Side-chain replacements in a minibinder against a Bradyrhizobium DUF3320 protein

The target is a DUF3320 domain-containing protein from Bradyrhizobium, possibly just one domain of it: MKAAPASVAQPDRDRFYDVGYRGTLRSMVDHVVETEGPIYFDVLVDRIARAHGCMRSGETVQKIVASSLGRNRFPTTNEGEREVIWPQDAAERSLSPYRGAGGRDHGGIPLPELAGLVGLLRSAGLEETEEIIRGMQEHFGLGRLAASTRERFEEAVAAAN

The starting binder has 83 residues: MSKSERREERQKRFDKEVEEMNRSFERRQKVFEKLSKKLADGGDDDEGAKAFKQYYAAEFQQYKESQKSDIAYLRRVPERENQ

Predicted structure:
């Protein structure tokens, strides 16, 4: 389920760039990470930007969110160039229980959680890789399976091994 | 372990995982309900606050429907595989 930054403070787009607003942004960032994490950094930026009226997620916005996130406050892992931000209390960083799509795009769900979905489908009786990939396709309602999406699902199957 | 025992063990794991998905969603639902009550108690005179409540409530309803659809699909998988 997508986190809601506004649940901890009222967004104020006019103050987004103000130094005095940084504490409020930090509270929103912390809420998103603790409730939706593991989460890609780019998706975290999107959550904050959309809460402020769908602001453009340009380099400046990304830097402000990164500053609000801070260094070493949350565990991180990488999927190539995409950084994954984990809740403070995350015990494991290679696998995460699947939480349902919850309105999230499949490309915005980190690989450890997609591997959790693979495990769930295996528990449901799907055994072959192709069966699991088709189950994931059906679950996300994808009429066509793009090559890049198939590759990510294959990575999730491998990670669930 | 027999074939029937392996299926039963797999089904128990599946049921437990789906139950955890539901509990996780229910915890988030309670957070939303508290927020909605807090905003209602804080007064409705501000047009910005009213618009925000309407936007947030509508989006949460979509998440509820998505969660029900996700679980309905996931439960059909073992039903089809056991036939």
């Amino acid at each position: 389920m997508k986190a809601a930054p506004a649940s901890v403070a009222q967004p104020d787009r006019d103050r987004f760039y103000d130094v005095g607003y940084r504490g409020t942004l930090r509270s929103m960032v912390d809420h998103v990470v603790e409730t939706e994490g593991p989460i890609y950094f780019d998706v975290l930026v999107d959550r904050i930007a959309r809460a402020h009226g769908c602001m453009r997620s340009g380099e400046t916005v990304q830097k402000i969110v990164a500053s609000s996130l801070g260094r070493n406050r949350f565990p991180t892992t990488n999927e190539g160039e995409r950084e994954v931000i984990w809740p403070q209390d995350a015990a494991e960083r290679s696998l995460s229980p699947y939480r349902g799509a919850g309105g999230r795009d499949h490309g915005g769900i980190p690989l450890p959680e997609l591997a959790g979905l693979v495990g769930l489908l295996r528990s449901a009786g799907l055994e072959e890789t192709e069966e699991i990939i088709r189950g994931m396709q059906e679950h996300f309602g994808l009429g066509r399976l793009a090559a890049s999406t198939r590759e990510r699902f294959e990575e999730a199957v491998a990670a669930a091994n | 372990m027999s074939k029937s025992e392996r299926r039963e063990e797999r089904q128990k794991r599946f049921d437990k995982e789906v139950e955890e998905m539901n509990r996780s969603f229910e915890r988030r639902q309670k957070v939303f309900e508290k927020l909605s009550k807090k905003l209602a108690d804080g007064g409705d005179d501000d047009e910005g606050a009213k618009a925000f409540k309407q936007y947030y409530a509508a989006e949460f309803q979509q998440y509820k429907e998505s969660q029900k659809s996700d679980i309905a699909y996931l439960r059909r998988v073992p039903e089809r595989e056991n036939q």

The binder's two helices, joined by a loop, initially lie against the target's N-terminus, T35, the loop around R99, and a largely helical patch from L120 to H139. All structures and binding effects here come from prediction, and none has been measured. Each candidate is built on the running best and compared with it, and replacements always refer to the binder.

Candidate 1 is F25Y/S66A. Binder F25, in the first helix, rests on target M1, while S66, in the second, grazes target G102 and G103. The pair is predicted to bind better and is kept. Both new side chains sit against target G102, and Y25 hydrogen-bonds to its backbone. The added hydroxyl may help anchor this loop, though neither replacement is tested alone.

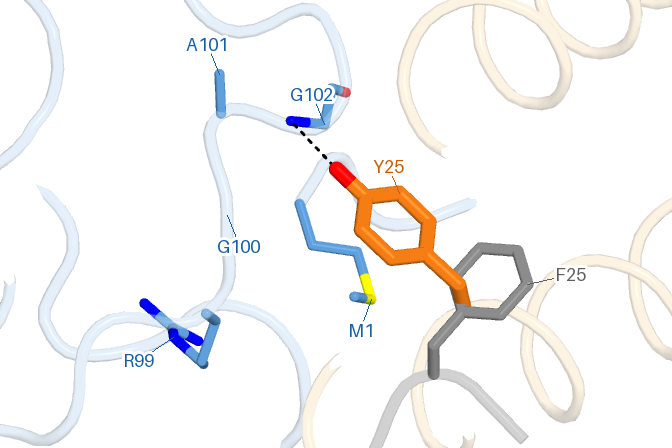
F25Y near target M1 and R99 to G102, with the old side chain gray, the new one orange and target residues blue. Here and below, any dashes link polar atoms that lie close in one sampled model; a bond that most other predictions lack is treated as absent in the text.

Candidate 2 is L35I/D70N/E81L. Binder L35 touches target A6, D70 hydrogen-bonds to the backbone of target A101 and G102, and E81 lies on target G125 and L126. It scores far below the running best. No reliable pose emerges, so disturbing the aspartate's hold on the loop is only one possible cause.

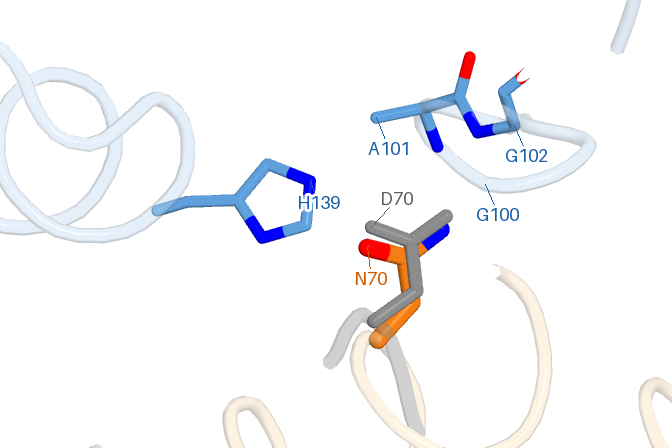
D70N with target G100, A101, G102 and H139.

Candidate 3 makes S24I/Y55Q, where binder S24 touches target M1 and binder Y55 both packs against and hydrogen-bonds to target R50. Predicted binding is worse. I24 only skims target R99, and Q55 hardly reaches R50. Losing the ring's contact may matter in this pose, but the isoleucine could also be responsible.

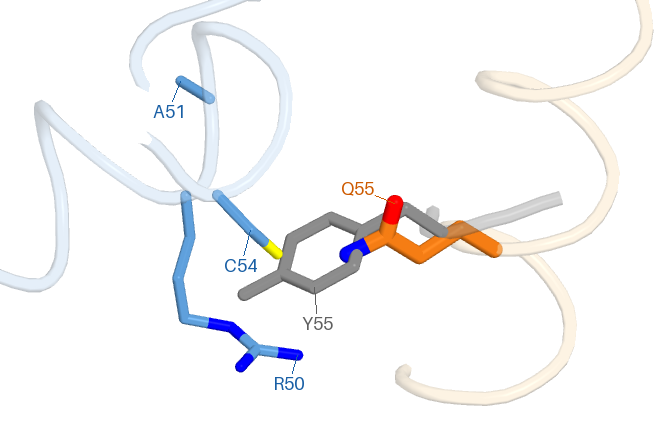
Y55Q with target R50, A51 and C54.

Candidate 4 is V31A alone, trimming a first-helix valine that just brushes target S7. It scores above the running best and replaces it. The binder shifts, leaving A31 lightly against target H31 and T35 and bringing binder R28 onto target T35 and E36. Since alanine touches so little, the benefit probably comes from letting the helix settle differently.

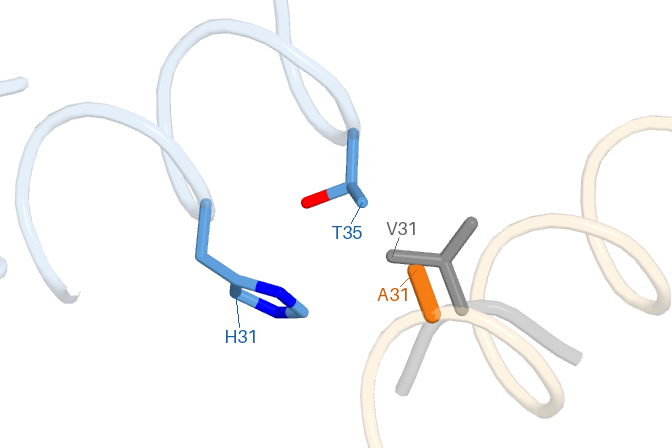
V31A with target H31 and T35, the old binder superimposed on the new pose.

Candidate 5 combines M21T/E59I/L74H. Binder M21 leans on target R99, E59 forms salt bridges with target R47 and R50, and L74 contacts target L120 and H139. This design is predicted to bind far worse, and it cannot be placed with confidence. It makes hydrophobic contact residues more polar while also removing a charge, so the cause stays open.

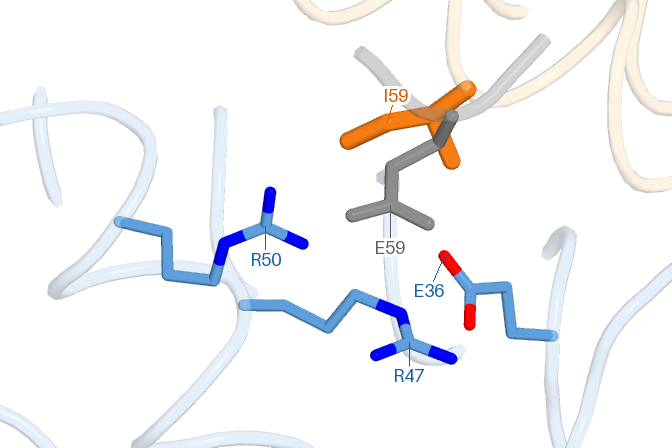
E59I with target E36, R47 and R50, the variant superimposed on the earlier pose.

Candidate 6, A66W/D70L/Y73M, changes the second helix. Binder A66 touches target G102, D70 bonds to that loop's backbone, and Y73 hydrogen-bonds to target G135 and E138 while resting on H139. The result falls far below the running best. In a shifted pose, W66 still meets G102, L70 lies against target Y98, L120 and H139, and M73 finds no lasting partner. Leucine's side chain cannot hydrogen-bond, and its packing probably fails to repay the lost loop bonds and ring contact.

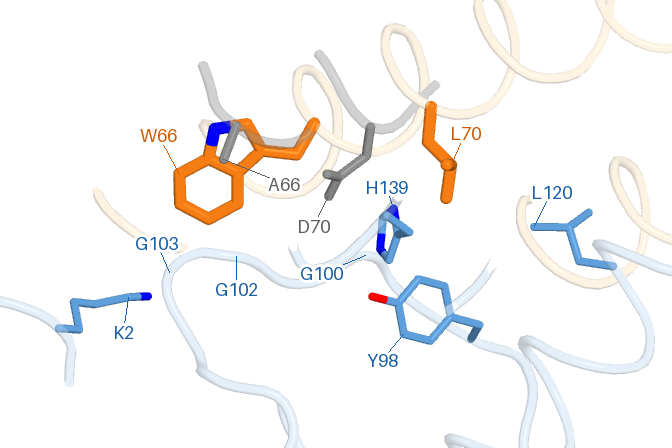
D70L and A66W with target residues including Y98, G102, L120 and H139.

Candidate 7 is Q54K/Q67D. Binder Q54 sits against target A51, and Q67 hydrogen-bonds to the backbone of target R99. It is predicted to bind much worse. K54 loses contact, D67 bonds to the backbone of target G102 instead, and salt bridges from binder R28 to target E36 and binder D45 to target R15 disappear. The new charges may unsettle the wider interface.

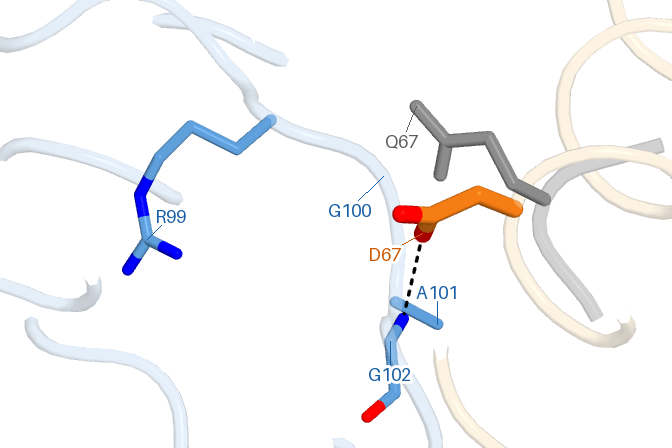
Q67D with the target loop from R99 to G102.

Candidate 8 is G43D, at a binder loop position with no stable target contact. It scores below the running best. D43 finds no partner either, but the pose moves and the same salt bridges to target E36 and R15 are lost. Local contacts do not explain this.

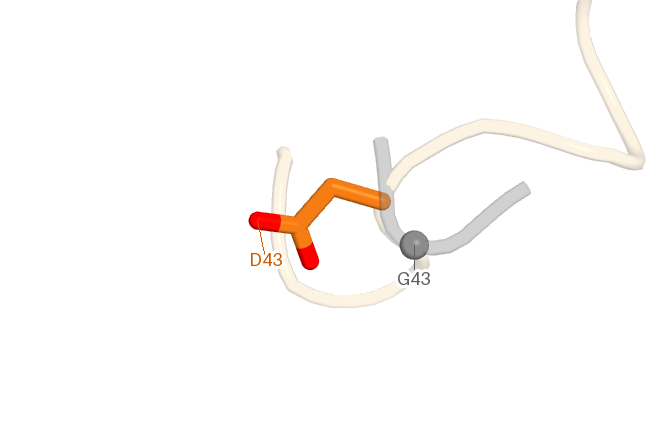
G43D, with no target residue near enough to draw.

Candidate 9 is F32H/L35H/E59I. Binder F32 grazes target H31, L35 touches target S27 and H31, and E59 pairs with target R47 and R50. It is predicted to bind better, and all three replacements carry forward. The pose shifts, with H32 hydrogen-bonding to target H31 and H35 lying across target D30, H31 and E34, while I59 makes only glancing contact. Histidine plausibly suits this polar helix face better than purely hydrophobic groups do. The E59 salt bridges prove dispensable here, which cautions against blaming E59I for candidate 5.

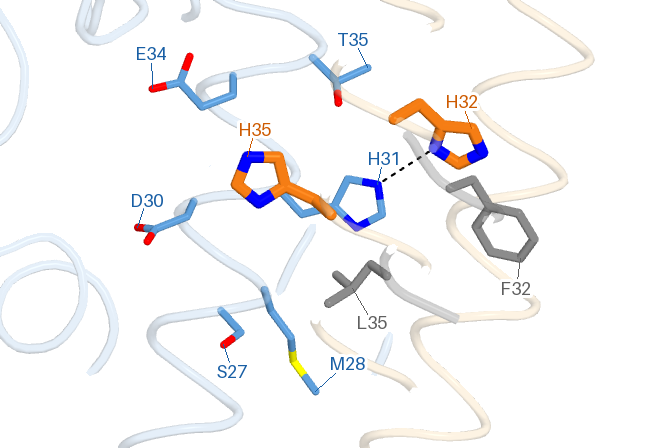
L35H and F32H with target S27, M28, D30, H31, E34 and T35.

Candidate 10 makes D44G/Y56D/Q62E. Binder D44 hydrogen-bonds to target T24, and Q62 touches target G102. Binder Y56 now covers target H31, V32, T35 and E36, with a hydrogen bond to E36. The combination scores far below the running best. G44 loses contact, and although E62 pairs with target K2 and D56 bonds to target H31, most of the ring's packing is gone. Putting a carboxylate beside target E36 probably adds repulsion.

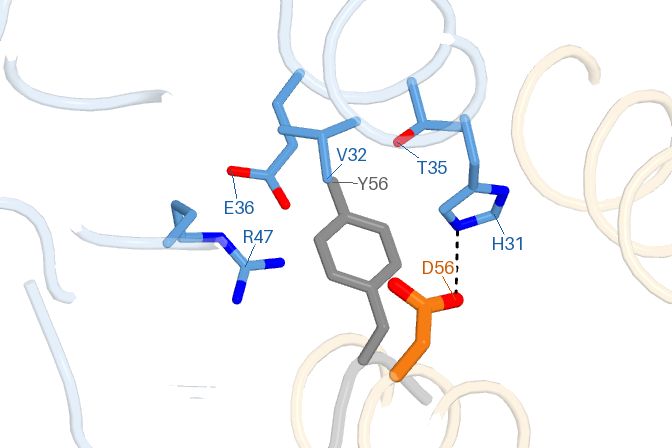
Y56D with target H31, V32, T35, E36 and R47.

Candidate 11 is F14L/Y73F. Binder F14 lies on target S123 and A124, and Y73 on target H139. Predicted binding is about the same, so neither is adopted. L14 retains A124, while F73 rests against target E138 and H139, suggesting that the hydroxyl at 73 is unnecessary in this pose.

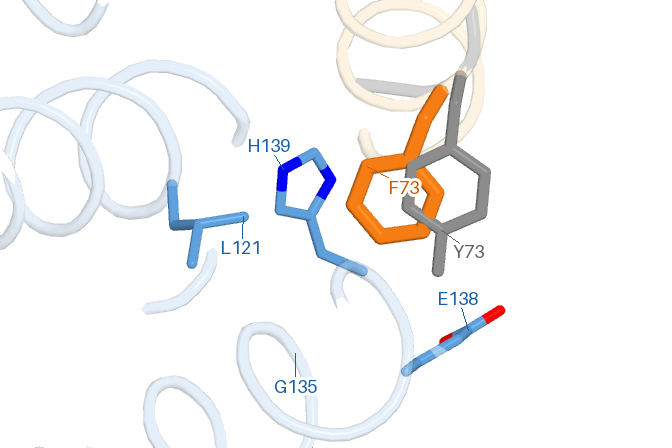
Y73F with target L121, G135, E138 and H139.

Candidate 12 is A66G/Y73F/P78S. Binder A66 now only skims target G102, Y73 touches target H139, and P78 meets target A124. It scores above the running best and takes its place. G66 has no persistent contact, F73 again lies on target E138 and H139, and S78 stays on A124. Y73F also appeared in a level result, so the other replacements may matter more. Removing proline could relax the helix end, but nothing isolates that effect.

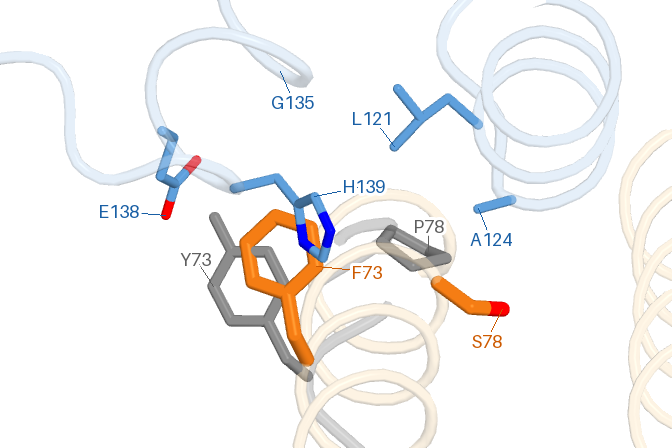
Y73F and P78S with target L121, A124, G135, E138 and H139.

Candidate 13 combines D46A/Y56E/Q67E. Binder D46 forms a salt bridge with target R15, Y56 occupies the target patch from H31 to E36, and Q67 brushes target R99. It is predicted to bind worse. None of the new residues holds a contact, although binder D45 takes over the bridge to R15. As in candidate 10, an acid seems a poor substitute for the ring beside target E36.

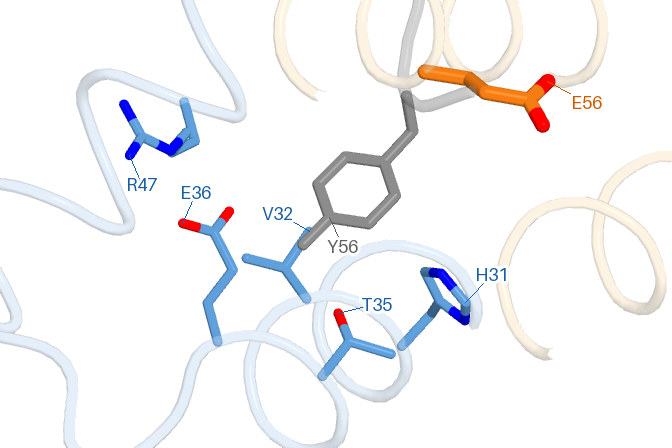
Y56E with target H31, V32, T35, E36 and R47.

Candidate 14 is R13L/A31I/F73H. Binder R13 just reaches target S123, A31 touches target E34, and F73 sits on target E138 and H139. It scores about level with the running best and is set aside. L13 packs against S123, I31 keeps E34, and H73 adds hydrogen bonds to both its partners. Those bonds may merely repay the cost of taking polar groups out of water. Position 31 also appears to tolerate bulk in the present pose.

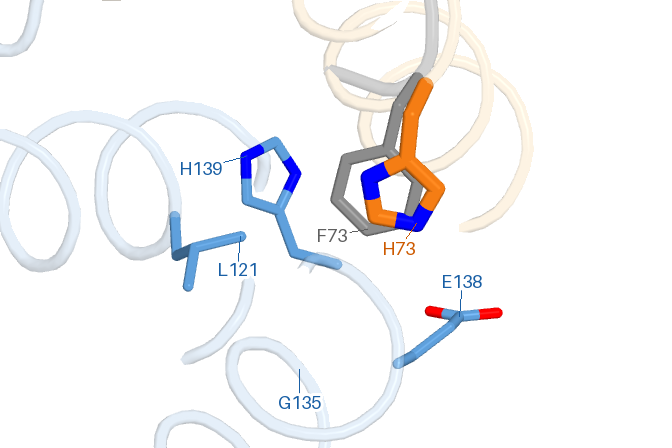
F73H with target L121, G135, E138 and H139.

Candidate 15 makes S24T/F52Y/F73H. Binder S24 contacts target P97, F52 nestles among target M28, H31, V32 and A51, and F73 lies on target E138 and H139. Predicted binding hardly changes, and the running best stays. T24 loosens on P97, Y52 adds hydrogen bonds to target H31 and the M28 backbone, and H73 bonds as before. Both rings keep their packing, which may matter more than the added bonds.

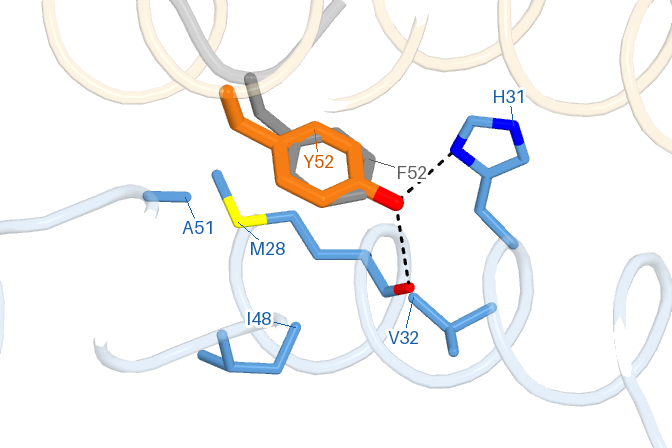
F52Y with target M28, H31, V32, I48 and A51.

Candidate 16 repeats G43D on the present running best, where the glycine still has no regular partner. This time it scores about the same and is not kept. D43 makes no lasting contact, so its earlier penalty apparently depends on the surrounding sequence or pose.

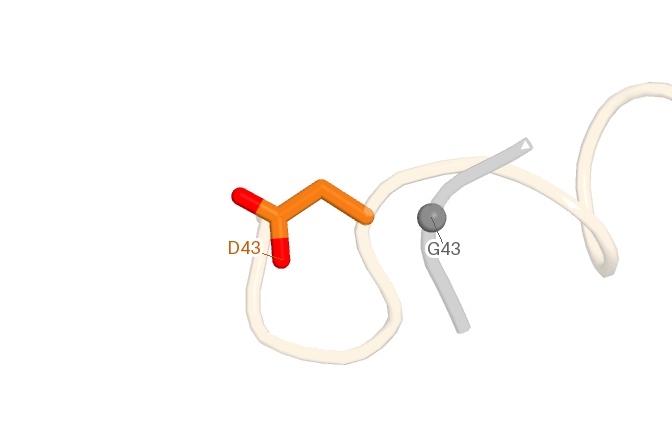
G43D, without any target residue in drawing range.

Candidate 17 is F52Y/Y55Q/R80K. Binder F52 fills the patch around target V32, Y55 spreads over target A4, P5, R47, R50 and A51, and R80 pairs with target E138. It is predicted to bind about equally well, leaving the running best in place. Y52 bonds to target H31, Q55 retains only A51, and K80 loses the salt bridge. Either the lost contacts contribute little or gains elsewhere offset them.

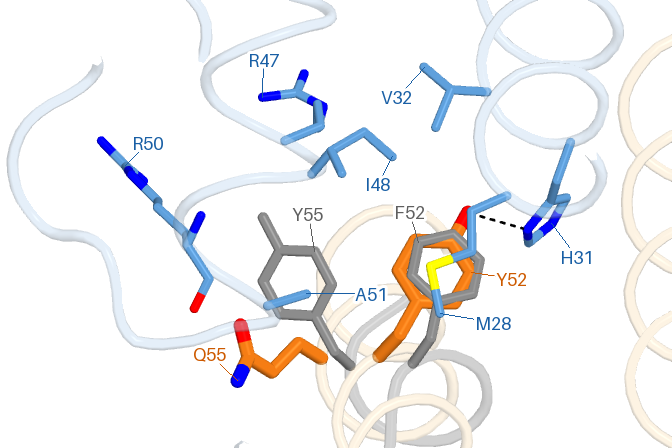
F52Y and Y55Q with target residues including M28, H31, R47, R50 and A51.

Candidate 18 is Y56K/F60Y/L74I. Binder Y56 packs and hydrogen-bonds at target E36, F60 touches target T35, and L74 rests on target L120 and L121. It lands far below the running best. The binder moves, K56 ends up at target S7, Y60 loses contact, and I74 only grazes its hydrophobic patch. Positive charge seems no substitute for the ring at 56, although the other replacements may share the blame.

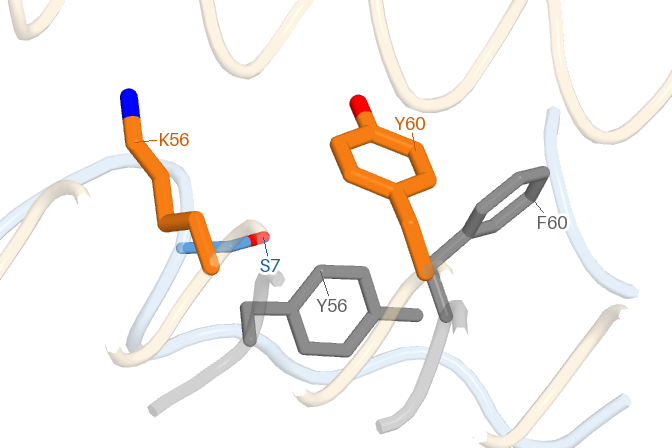
Y56K and F60Y with target S7, the old binder superimposed on the new pose.

The overall best is candidate 12, which carries F25Y/V31A/F32H/L35H/E59I/S66G/Y73F/P78S. It has a confidently modelled interface and is predicted to bind far better than the start: MSKSERREERQKRFDKEVEEMNRSYERRQKAHEKHSKKLADGGDDDEGAKAFKQYYAAIFQQYKEGQKSDIAFLRRVSERENQ

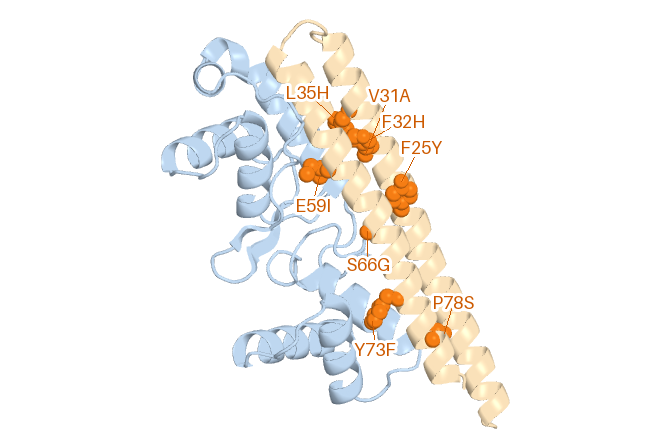
The final complex, with the target pale blue, the binder pale orange and side chains that differ from the start as orange spheres.

The predictions favor a binder that engages the target helix around H31 with both rings and polar groups. That means an aromatic residue at binder 52, tyrosine at 56, and histidines at 32 and 35, with binder R28 bonding to the target backbone from T35 to G37. Alanine at binder 31 is the only gain shown in isolation, though isoleucine is tolerated later.

Along the target's G100 to G102 loop, the predictions favor aspartate at binder 70 and a small residue at 66. Against the target's L120 to H139 patch, they favor leucine at binder 74 and a ring at 73, where phenylalanine, tyrosine and histidine all serve. Avoid charges at binder 56, the Q54K/Q67D pair, and replacing D70 or L74, bearing in mind that all these warnings come from combined replacements. Extra hydrogen bonds at binder 52 and 73 bring no clear predicted gain, so preserving the existing packing and backbone bonds comes first.